Substitutions in a minibinder against an anti-sigma factor antagonist

Our target is an anti-sigma factor antagonist from Sporolactobacillaceae.

Its sequence is: MNLSIERENQRINTNRVVVSGEIDVFTAPEFKKNLLPLTELNGGALILDLNKTNYMDSTAIGVIVAALKSSVKHHCKFSVVGLTPRIERLFEITGLTELIARTQVGGGDTNE

The starting minibinder is: SNLSGLSSEEIVKYLLEKMEENPKEFFDLLQKDDEIFEKARELLKSKDYIKILKELIEEHPEMDFDEIFKIIFEKVQ

Computed backbone of the complex, before any changes:
């Protein structure tokens, strides 16, 4: 298993989750367990920091989609930062970059 | 097994086959191989797939991301 998750409470109702290593079918349950509950904080914010994440598979993408859906449902701001070039291309081709940008309330729309 | 010697058409067929058989291998290839990434991006870009993806995610909360992306790839074929 090659996954490390750090959770930081940065501000009132603002959490940062830092993920290191690989998110795949083996580690995705732990990733989901740490990520999804933080999307259920109404009026809160969740920052997913992937700067130290060097691999993701379709299971990881599915968890992030579930988190995005939950964040919209619970009115929680959800943002992703620190994408490495490989993860960024995965986010681009799967549409996550666009979906996250278009579903966030207090973050402003980067494409008008 | 190595895609470096394949034509563009052969690469597209390979990607569609991988997506149908094992979506996880498809996403692994996207992260590790620049040529495979660019071919997949070209295939998807021509079909306005982001709109379809958004609609499936919003209207079918029960559907796995693998199922959603399989549907998208079938539409670009």
């Amino acid at each position: 298993m090659n996954l490390s998750i750090e959770r930081e409470n940065q501000r009132i109702n603002t959490n940062r989750v830092v993920v290191s290593g690989e998110i795949d079918v083996f580690t995705a349950p732990e990733f989901k367990k740490n990520l999804l509950p933080l999307t259920e904080l109404n009026g809160g914010a969740l920052i997913l920091d992937l700067n130290k994440t060097n691999y993701m598979d379709s299971t990881a993408i599915g968890v992030i989609v579930a988190a995005l859906k939950s964040s919209v449902k619970h009115h929680c701001k959800f943002s992703v930062v620190g994408l490495t070039p490989r993860i960024e291309r995965l986010f681009e081709i799967t549409g996550l970059t666009e979906l996250i940008a278009r579903t966030q309330v207090g973050g402003g729309d980067t494409n008008e | 097994s190595n895609l470096s010697g394949l034509s563009s058409e052969e690469i597209v067929k390979y990607l569609l086959e991988k997506m149908e058989e094992n979506p996880k291998e498809f996403f692994d290839l996207l992260q590790k191989d620049d040529e495979i990434f660019e071919k997949a991006r070209e295939l998807l870009k021509s079909k306005d797939y982001i709109k379809i993806l958004k609609e499936l995610i919003e209207e079918h909360p029960e559907m796995d991301f693998d199922e959603i992306f399989k549907i998208i790839f079938e539409k670009v074929q």

Every structure and outcome here is a computed prediction, and none has been checked by experiment.

We begin with Gln31Met and Lys54Met in the binder, and predicted binding improves over the starting design. In helix 2, Gln31 hydrogen-bonds to the backbone of target Met56. Methionine gives up that bond, keeps the contact with target Leu90 and lies against Arg86. In helix 4, Met54 meets target Leu99, as the lysine does. Uncharged, greasy side chains plausibly suit these leucines, though we cannot divide the credit. This variant becomes the parent, the best design so far, on which we build and against which we compare.

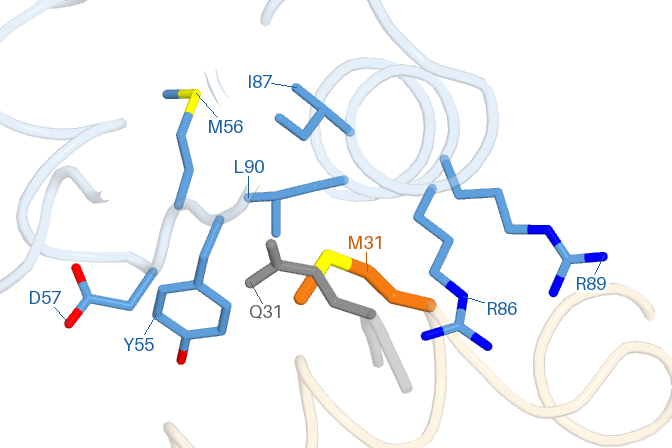
Gln31Met near target Met56, Arg86, Arg89 and Leu90, with the old side chain gray, the new one orange and target residues blue. Throughout, dashed lines are the polar contacts of just the one model drawn; the text follows the consensus of the predictions, so the two can differ.

Next come Lys24Gln and Met31Arg, a pair predicted to reduce affinity sharply. Binder position 24 trades a hydrogen bond to target Thr59 for one to Ser58. Arg31 finds hydrogen bonds to target Tyr55 and the Met56 backbone, but abandons methionine's packing against Arg86 and Leu90. The new polar contacts may be poor compensation for that packing. We keep the parent.

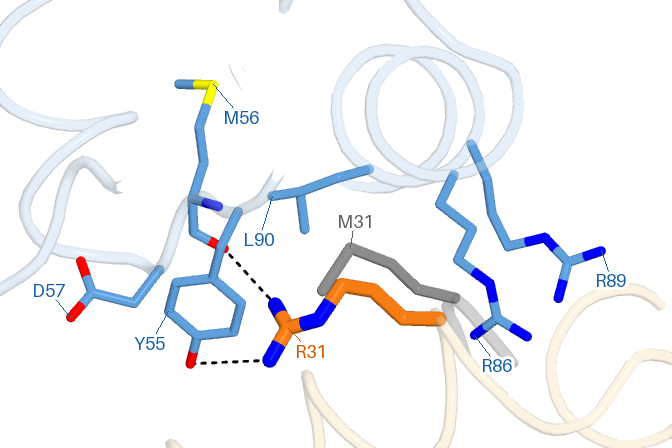
Met31Arg with target Tyr55, Met56, Arg86 and Leu90.

For Ile57Leu with Phe69Tyr, the computed effect on binding is very unfavorable. Binder position 57, in helix 4, exchanges target Val65 for Leu99 and loses its backbone hydrogen bond to Lys69. In helix 5, Phe69 rests on target Ile93 and Thr94; tyrosine adds a bond to the Thr94 backbone but leaves Ile93. Either loss of nonpolar contact could matter, and neither substitution is kept.

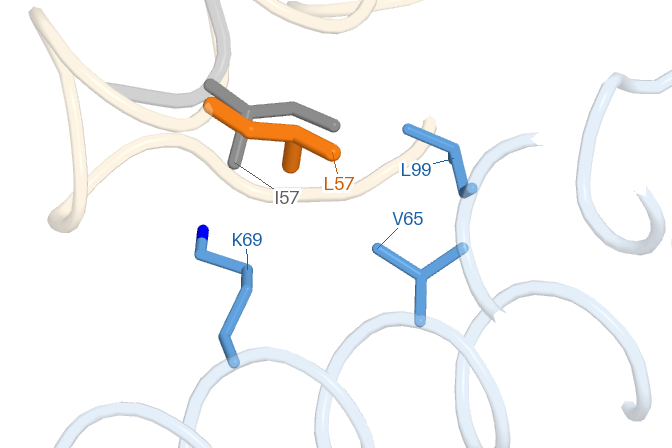
Ile57Leu with target Val65, Lys69 and Leu99, the old binder laid onto the new pose.

On Leu30Ile with Phe69His, the predicted verdict is roughly neutral for binding. The binder's Ile30 still touches target Ile93, though its backbone bond to Arg89 goes. His69 makes the same contacts we just saw for tyrosine, so those alone cannot explain the previous result. Elsewhere, the binder's Met54 gains packing while its Phe27 loses some, perhaps balancing out. The parent stays.

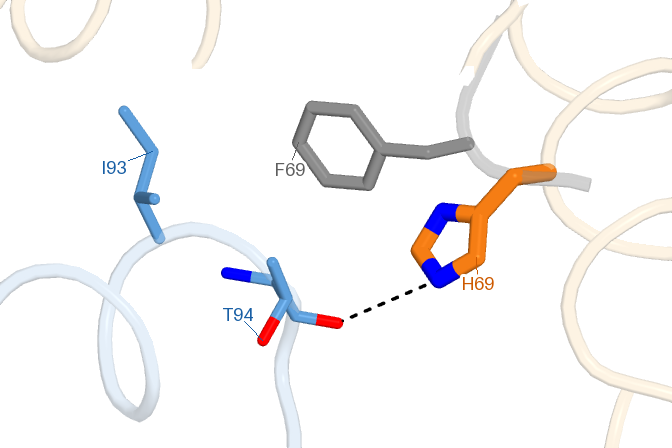
Phe69His beside target Ile93 and Thr94.

With Phe37Tyr and Phe69Tyr present, the binder's hold is expected to loosen greatly. In the parent, Phe37 of helix 3 lies against target Arg89 and Ile93, and Phe69 also meets Ile93. Each substitution adds a hydroxyl, which can be costly to bury. That is only a possible cause, because the variant cannot be placed reliably on the target. We set it aside.

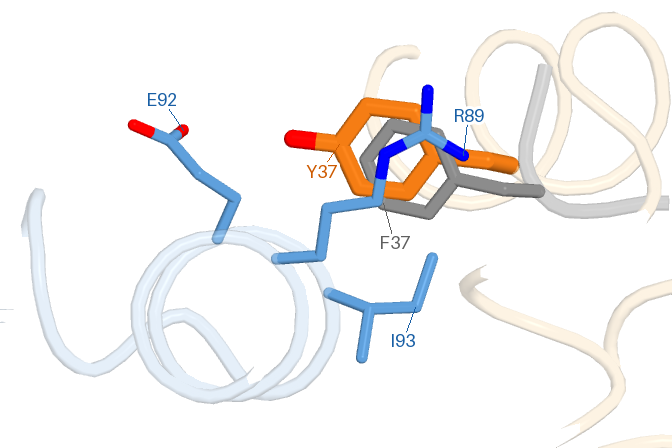
Phe37Tyr with target Arg89, Glu92 and Ile93.

For Tyr49Gln and Phe69Met, the model expects binding to fall. The binder's Tyr49, in helix 4, hydrogen-bonds to the backbones of target Glu92 and Ile93 and covers Gly95. Glutamine retains only the bond to Ile93, while binder Met69 touches Thr94 but no longer Ile93. Flexible chains probably cover this patch less well than the rings do, and the parent keeps both rings.

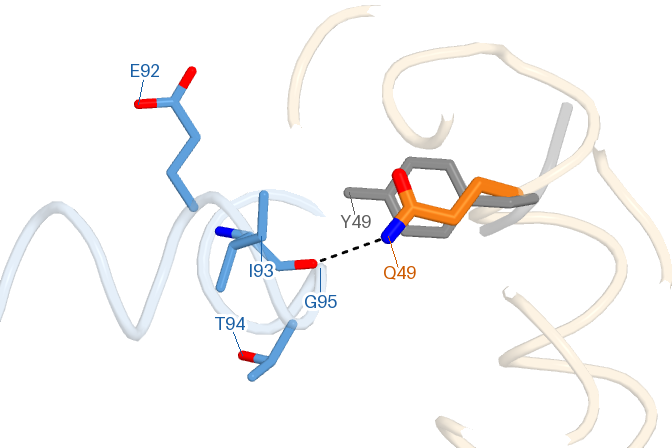
Tyr49Gln along target Glu92, Ile93, Thr94 and Gly95.

Now take Leu30Arg alone: predicted binding deteriorates severely. The parent's Leu30, in helix 2, sits against target Ile93, with its backbone bonded to Arg89. The variant yields no trustworthy arrangement, but we can infer that a positive charge is unwelcome between a hydrophobic side chain and another arginine. Leucine stays.

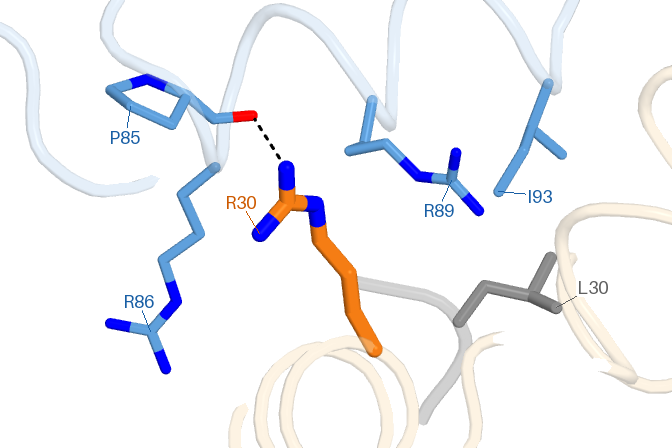
Leu30Arg near target Pro85, Arg86, Arg89 and Ile93.

Phe73Leu, also alone, is predicted to enhance affinity. Neither side chain at this helix 5 position makes steady contact with the target. Elsewhere, binder Lys24 gains a hydrogen bond to target Tyr55 and binder Tyr49 gains one to the Gly95 backbone, while binder Leu30 loses its bond to Arg89. The benefit seems indirect, perhaps through how the binder's helices settle together. Leu73 joins Met31 and Met54 in the new parent.

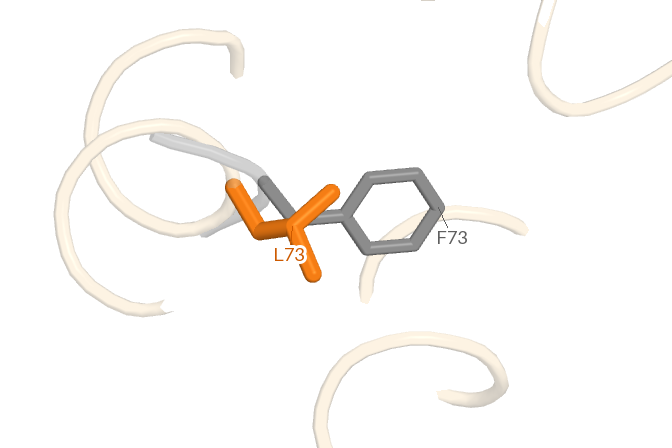
Phe73Leu, with no target residue close enough to be drawn.

The modelled effect of Phe65Leu on binding is strongly unfavorable. From helix 5, Phe65 reaches target Ile61 and Thr94, whereas leucine touches Ser58 instead. The binder shifts on the target, and its Phe27 comes away from Ser58 and Leu90. So the exchange we accepted at position 73 is rejected here, where the ring's size and shape apparently matter beyond simple hydrophobicity.

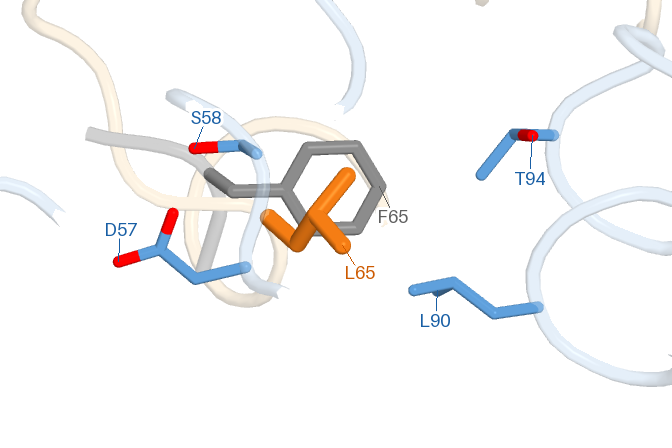
Phe65Leu with target Ser58, Leu90 and Thr94, the old binder laid onto the new pose.

Phe27Gly with Arg41His is computed to be highly destabilizing for binding. The binder's Phe27, in helix 2, spans target Ser58, Leu90 and Thr94; glycine, with no side chain, only grazes Leu90. In helix 3, His41 touches target Glu92 and Ile93 but lacks arginine's salt bridge to Glu92. The missing ring is a likely cost, though the two losses come together. The parent stands.

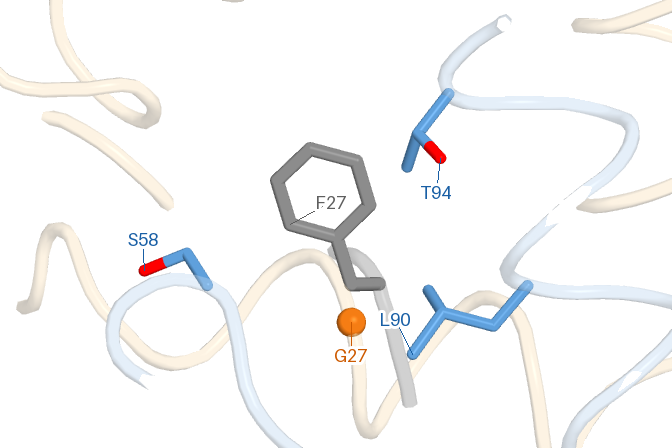
Phe27Gly opposite target Ser58, Leu90 and Thr94.

Given Asp33Glu and Phe65Arg, the predicted grip on the target weakens drastically. The binder's Asp33 is a loop residue that hardly reaches target Arg89, while its Phe65 rests on Ile61 and Thr94. With no dependable model of this complex, we have no new contacts to inspect. A charge on that largely nonpolar patch is the more natural suspect, but both substitutions are dropped.

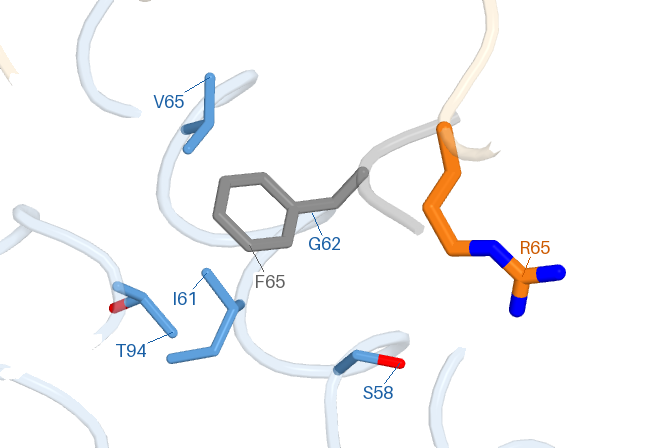
Phe65Arg with target Ile61, Val65 and Thr94, the variant laid onto the earlier design's pose.

With Asp28Tyr and Arg41Phe, the model expects binding to drop steeply. In helix 2, Asp28 both touches and hydrogen-bonds to target Tyr55, which the bulkier tyrosine only brushes. Binder Phe41 lies against target Glu92 and Ile93 but cannot form a salt bridge. Rings seem to be poor replacements for these matched polar partners, so we return to the parent.

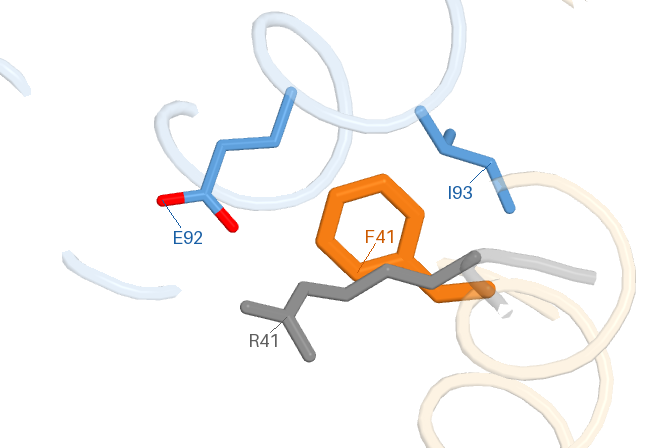
Arg41Phe beside target Glu92 and Ile93.

Asp48Arg together with Phe69Met has a very unfavorable predicted effect on binding. Asp48, in a binder loop, forms a salt bridge with target Arg102, and reversing its charge leaves no lasting contact. Binder Met69 scarcely reaches target Ile93 and Thr94, both of which phenylalanine covers. Charge repulsion and thinner packing could each contribute. Neither substitution goes forward.

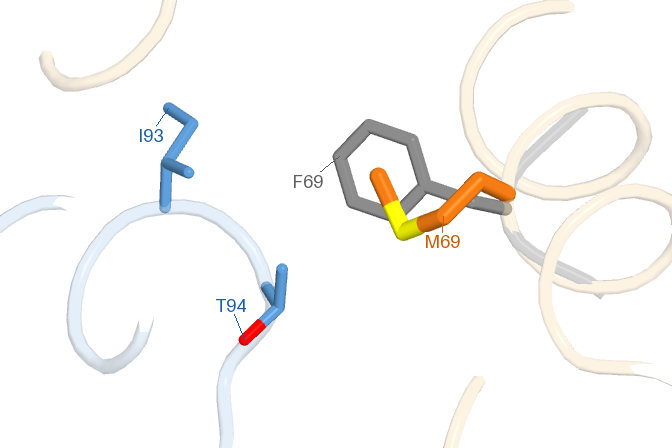
Phe69Met beside target Ile93 and Thr94.

For Met31Gln and Leu44Phe, the computed verdict is destabilizing for binding. Restoring the binder's original glutamine recovers the bond to the target's Met56 backbone but gives up packing against Arg86. Position 44, in helix 3, touches target Ile93 with either side chain. Binder Lys24 and Asp28 also lose their hydrogen bonds to Tyr55. This fits a preference for Met31, although the larger Phe44 could equally be responsible. We keep the parent.

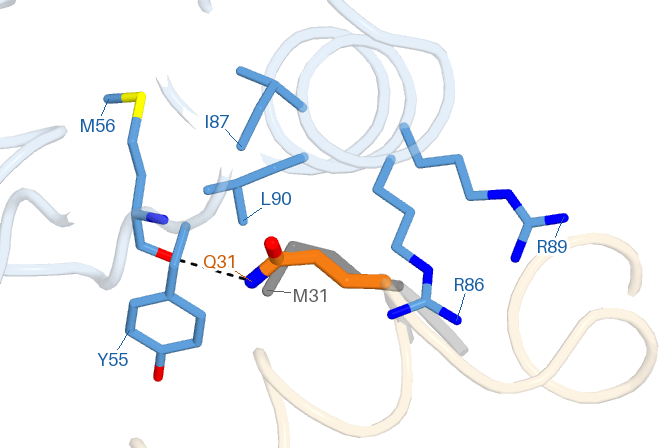
Met31Gln with target Tyr55, Met56, Arg86 and Leu90.

Now Phe27Gln and Ile57Tyr: predicted binding deteriorates greatly. Binder Gln27 bonds to the target's Met56 backbone and touches Asp57 and Leu90, but leaves Ser58 and Thr94. Binder Tyr57 keeps target Val65 and exchanges Lys69 for Ile61, while binder Asp28 leaves Tyr55 for a salt bridge with Arg86. Again, new polar contacts do not appear to repay what is lost, and the variant is discarded.

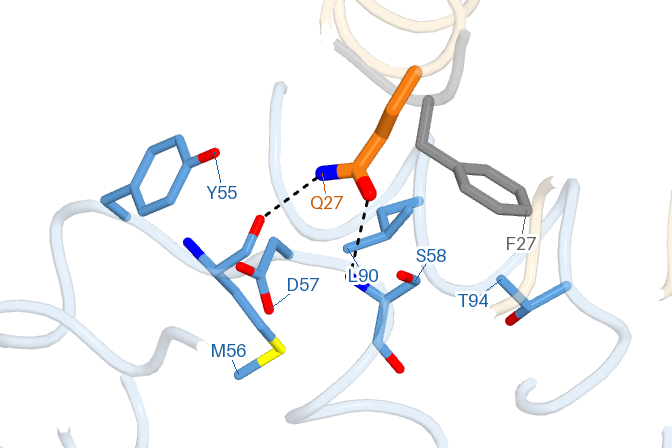
Phe27Gln among target Met56, Asp57, Ser58, Leu90 and Thr94.

Arg41Ala with Lys45Asn is predicted to cut affinity by a wide margin. In the parent, both of these helix 3 residues form salt bridges with target Glu92. The substitutions remove both positive charges, and the binder's placement becomes uncertain. That suggests Glu92 wants a positive partner nearby, without telling us which matters more. We retain both.

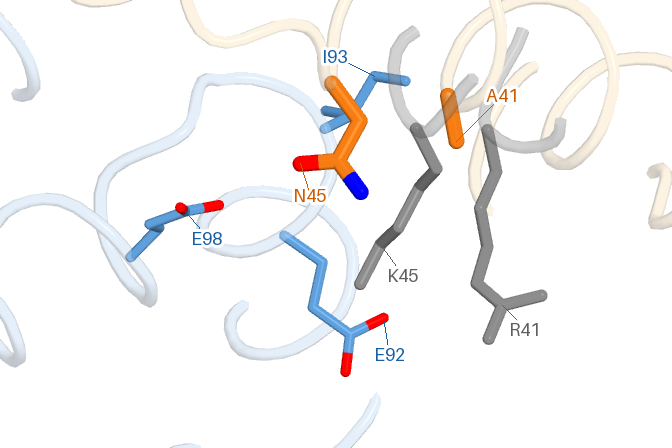
Arg41Ala and Lys45Asn with target Glu92, Ile93 and Glu98.

For Asp48Gly with Leu56Val, the modelled effect on binding is favorable. Glycine gives up the loop's salt bridge to target Arg102, and binder position 56, in helix 4, has no steady target contact before or after. Binder Lys24 gains contact with target Asp57 and loses its bond to Tyr55. These contacts do not explain the gain; a freer loop or altered internal packing might. Both substitutions enter the parent.

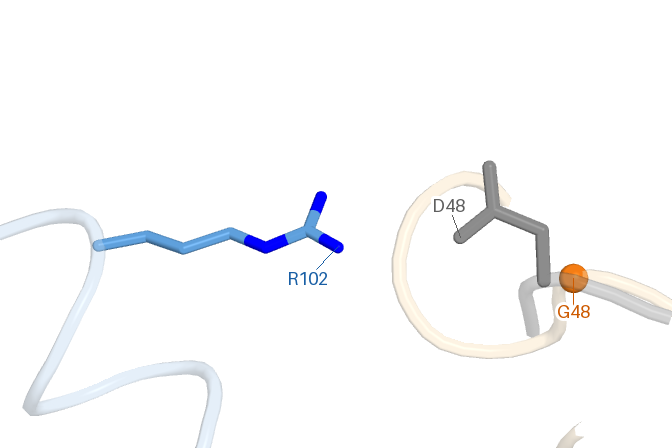
Asp48Gly with target Arg102.

With Arg41Ala and Leu53Ile in place, the binder's hold is expected to slacken dramatically. In this parent Arg41 lies against target Glu92, whereas alanine merely skims Ile93. Position 53, in helix 4, moves from target Gly95 to Thr94. The whole binder shifts, and its Phe27 loses Ser58 and Thr94. Either the shortened side chain or isoleucine's branching near the backbone might unsettle the fit. The parent is unchanged.

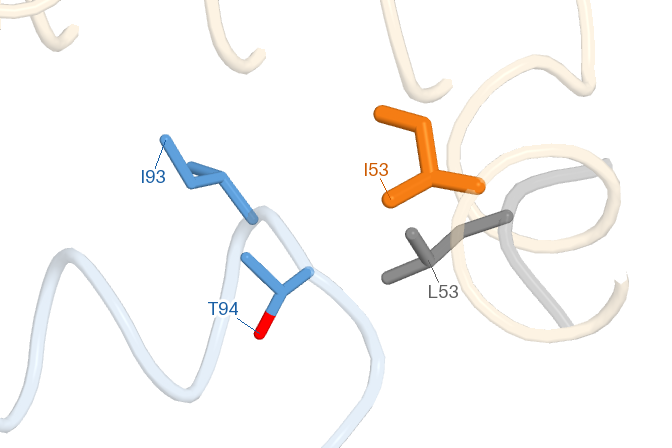
Leu53Ile with target Ile93 and Thr94, the old binder laid onto the new pose.

For Ala40Phe, the model expects binding to fall a long way. The binder's Ala40, in helix 3, only just reaches target Ile93, and the variant has no reliably modelled position. Since binder Leu30, Phe37 and Leu44 already gather around that isoleucine, there may be no room for another ring. Alanine stays.

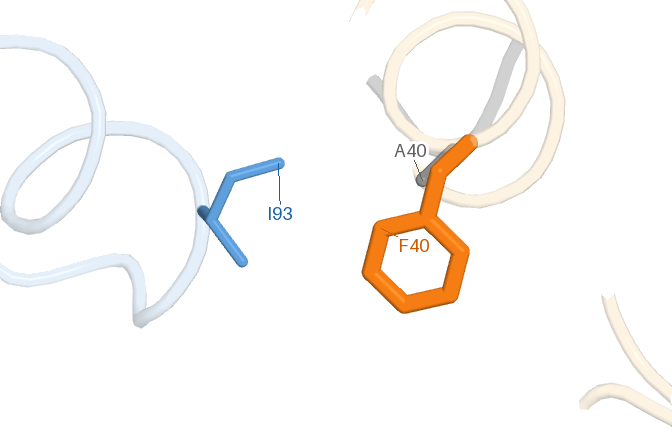
Ala40Phe beside target Ile93.

The best design therefore carries Gln31Met, Asp48Gly, Lys54Met, Leu56Val and Phe73Leu. It is predicted to bind far better than the starting design, and its interface is modelled with confidence.

Its sequence is: SNLSGLSSEEIVKYLLEKMEENPKEFFDLLMKDDEIFEKARELLKSKGYIKILMEVIEEHPEMDFDEIFKIILEKVQ

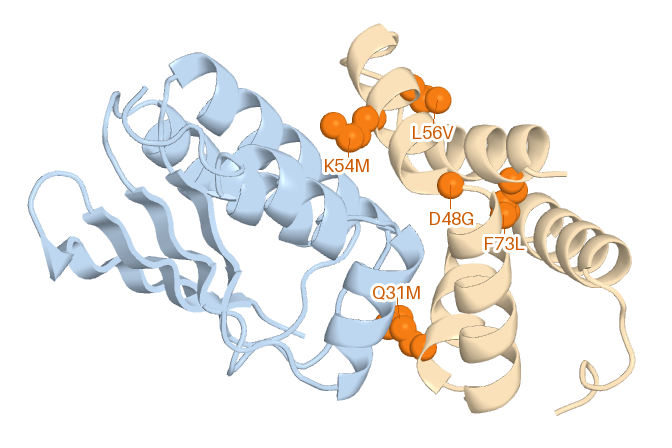
The whole final complex, with the target pale blue, the binder pale orange and side chains that differ from the start as orange spheres.

So what does this target want? The predictions favor closely fitted hydrophobic cover over its Leu90, Ile93 and Thr94, extending to Ile61, Val65 and Leu99. On the binder, that means phenylalanines at 27, 37, 65 and 69, aliphatic side chains at 30, 44, 53 and 57, and methionines at 31 and 54. Single substitutions make the clearest case for the ring at 65, a nonpolar residue at 30 and a small one at 40. The other preferences are inferred from pairs, and Ile30 with His69 is tolerated.

Around that core, the predictions favor binder Tyr49 against the target backbone from Glu92 to Gly95, binder Asp28 beside target Tyr55, and positive charge at 41 and 45 near target Glu92. The salt bridge to target Arg102 appears dispensable. They also favor smaller residues at some positions that end up without steady target contact: Leu73, and Gly48 together with Val56. What they advise against is putting charge into the hydrophobic patch, adding bulk at position 40, and trading well-fitted packing for an extra hydrogen bond.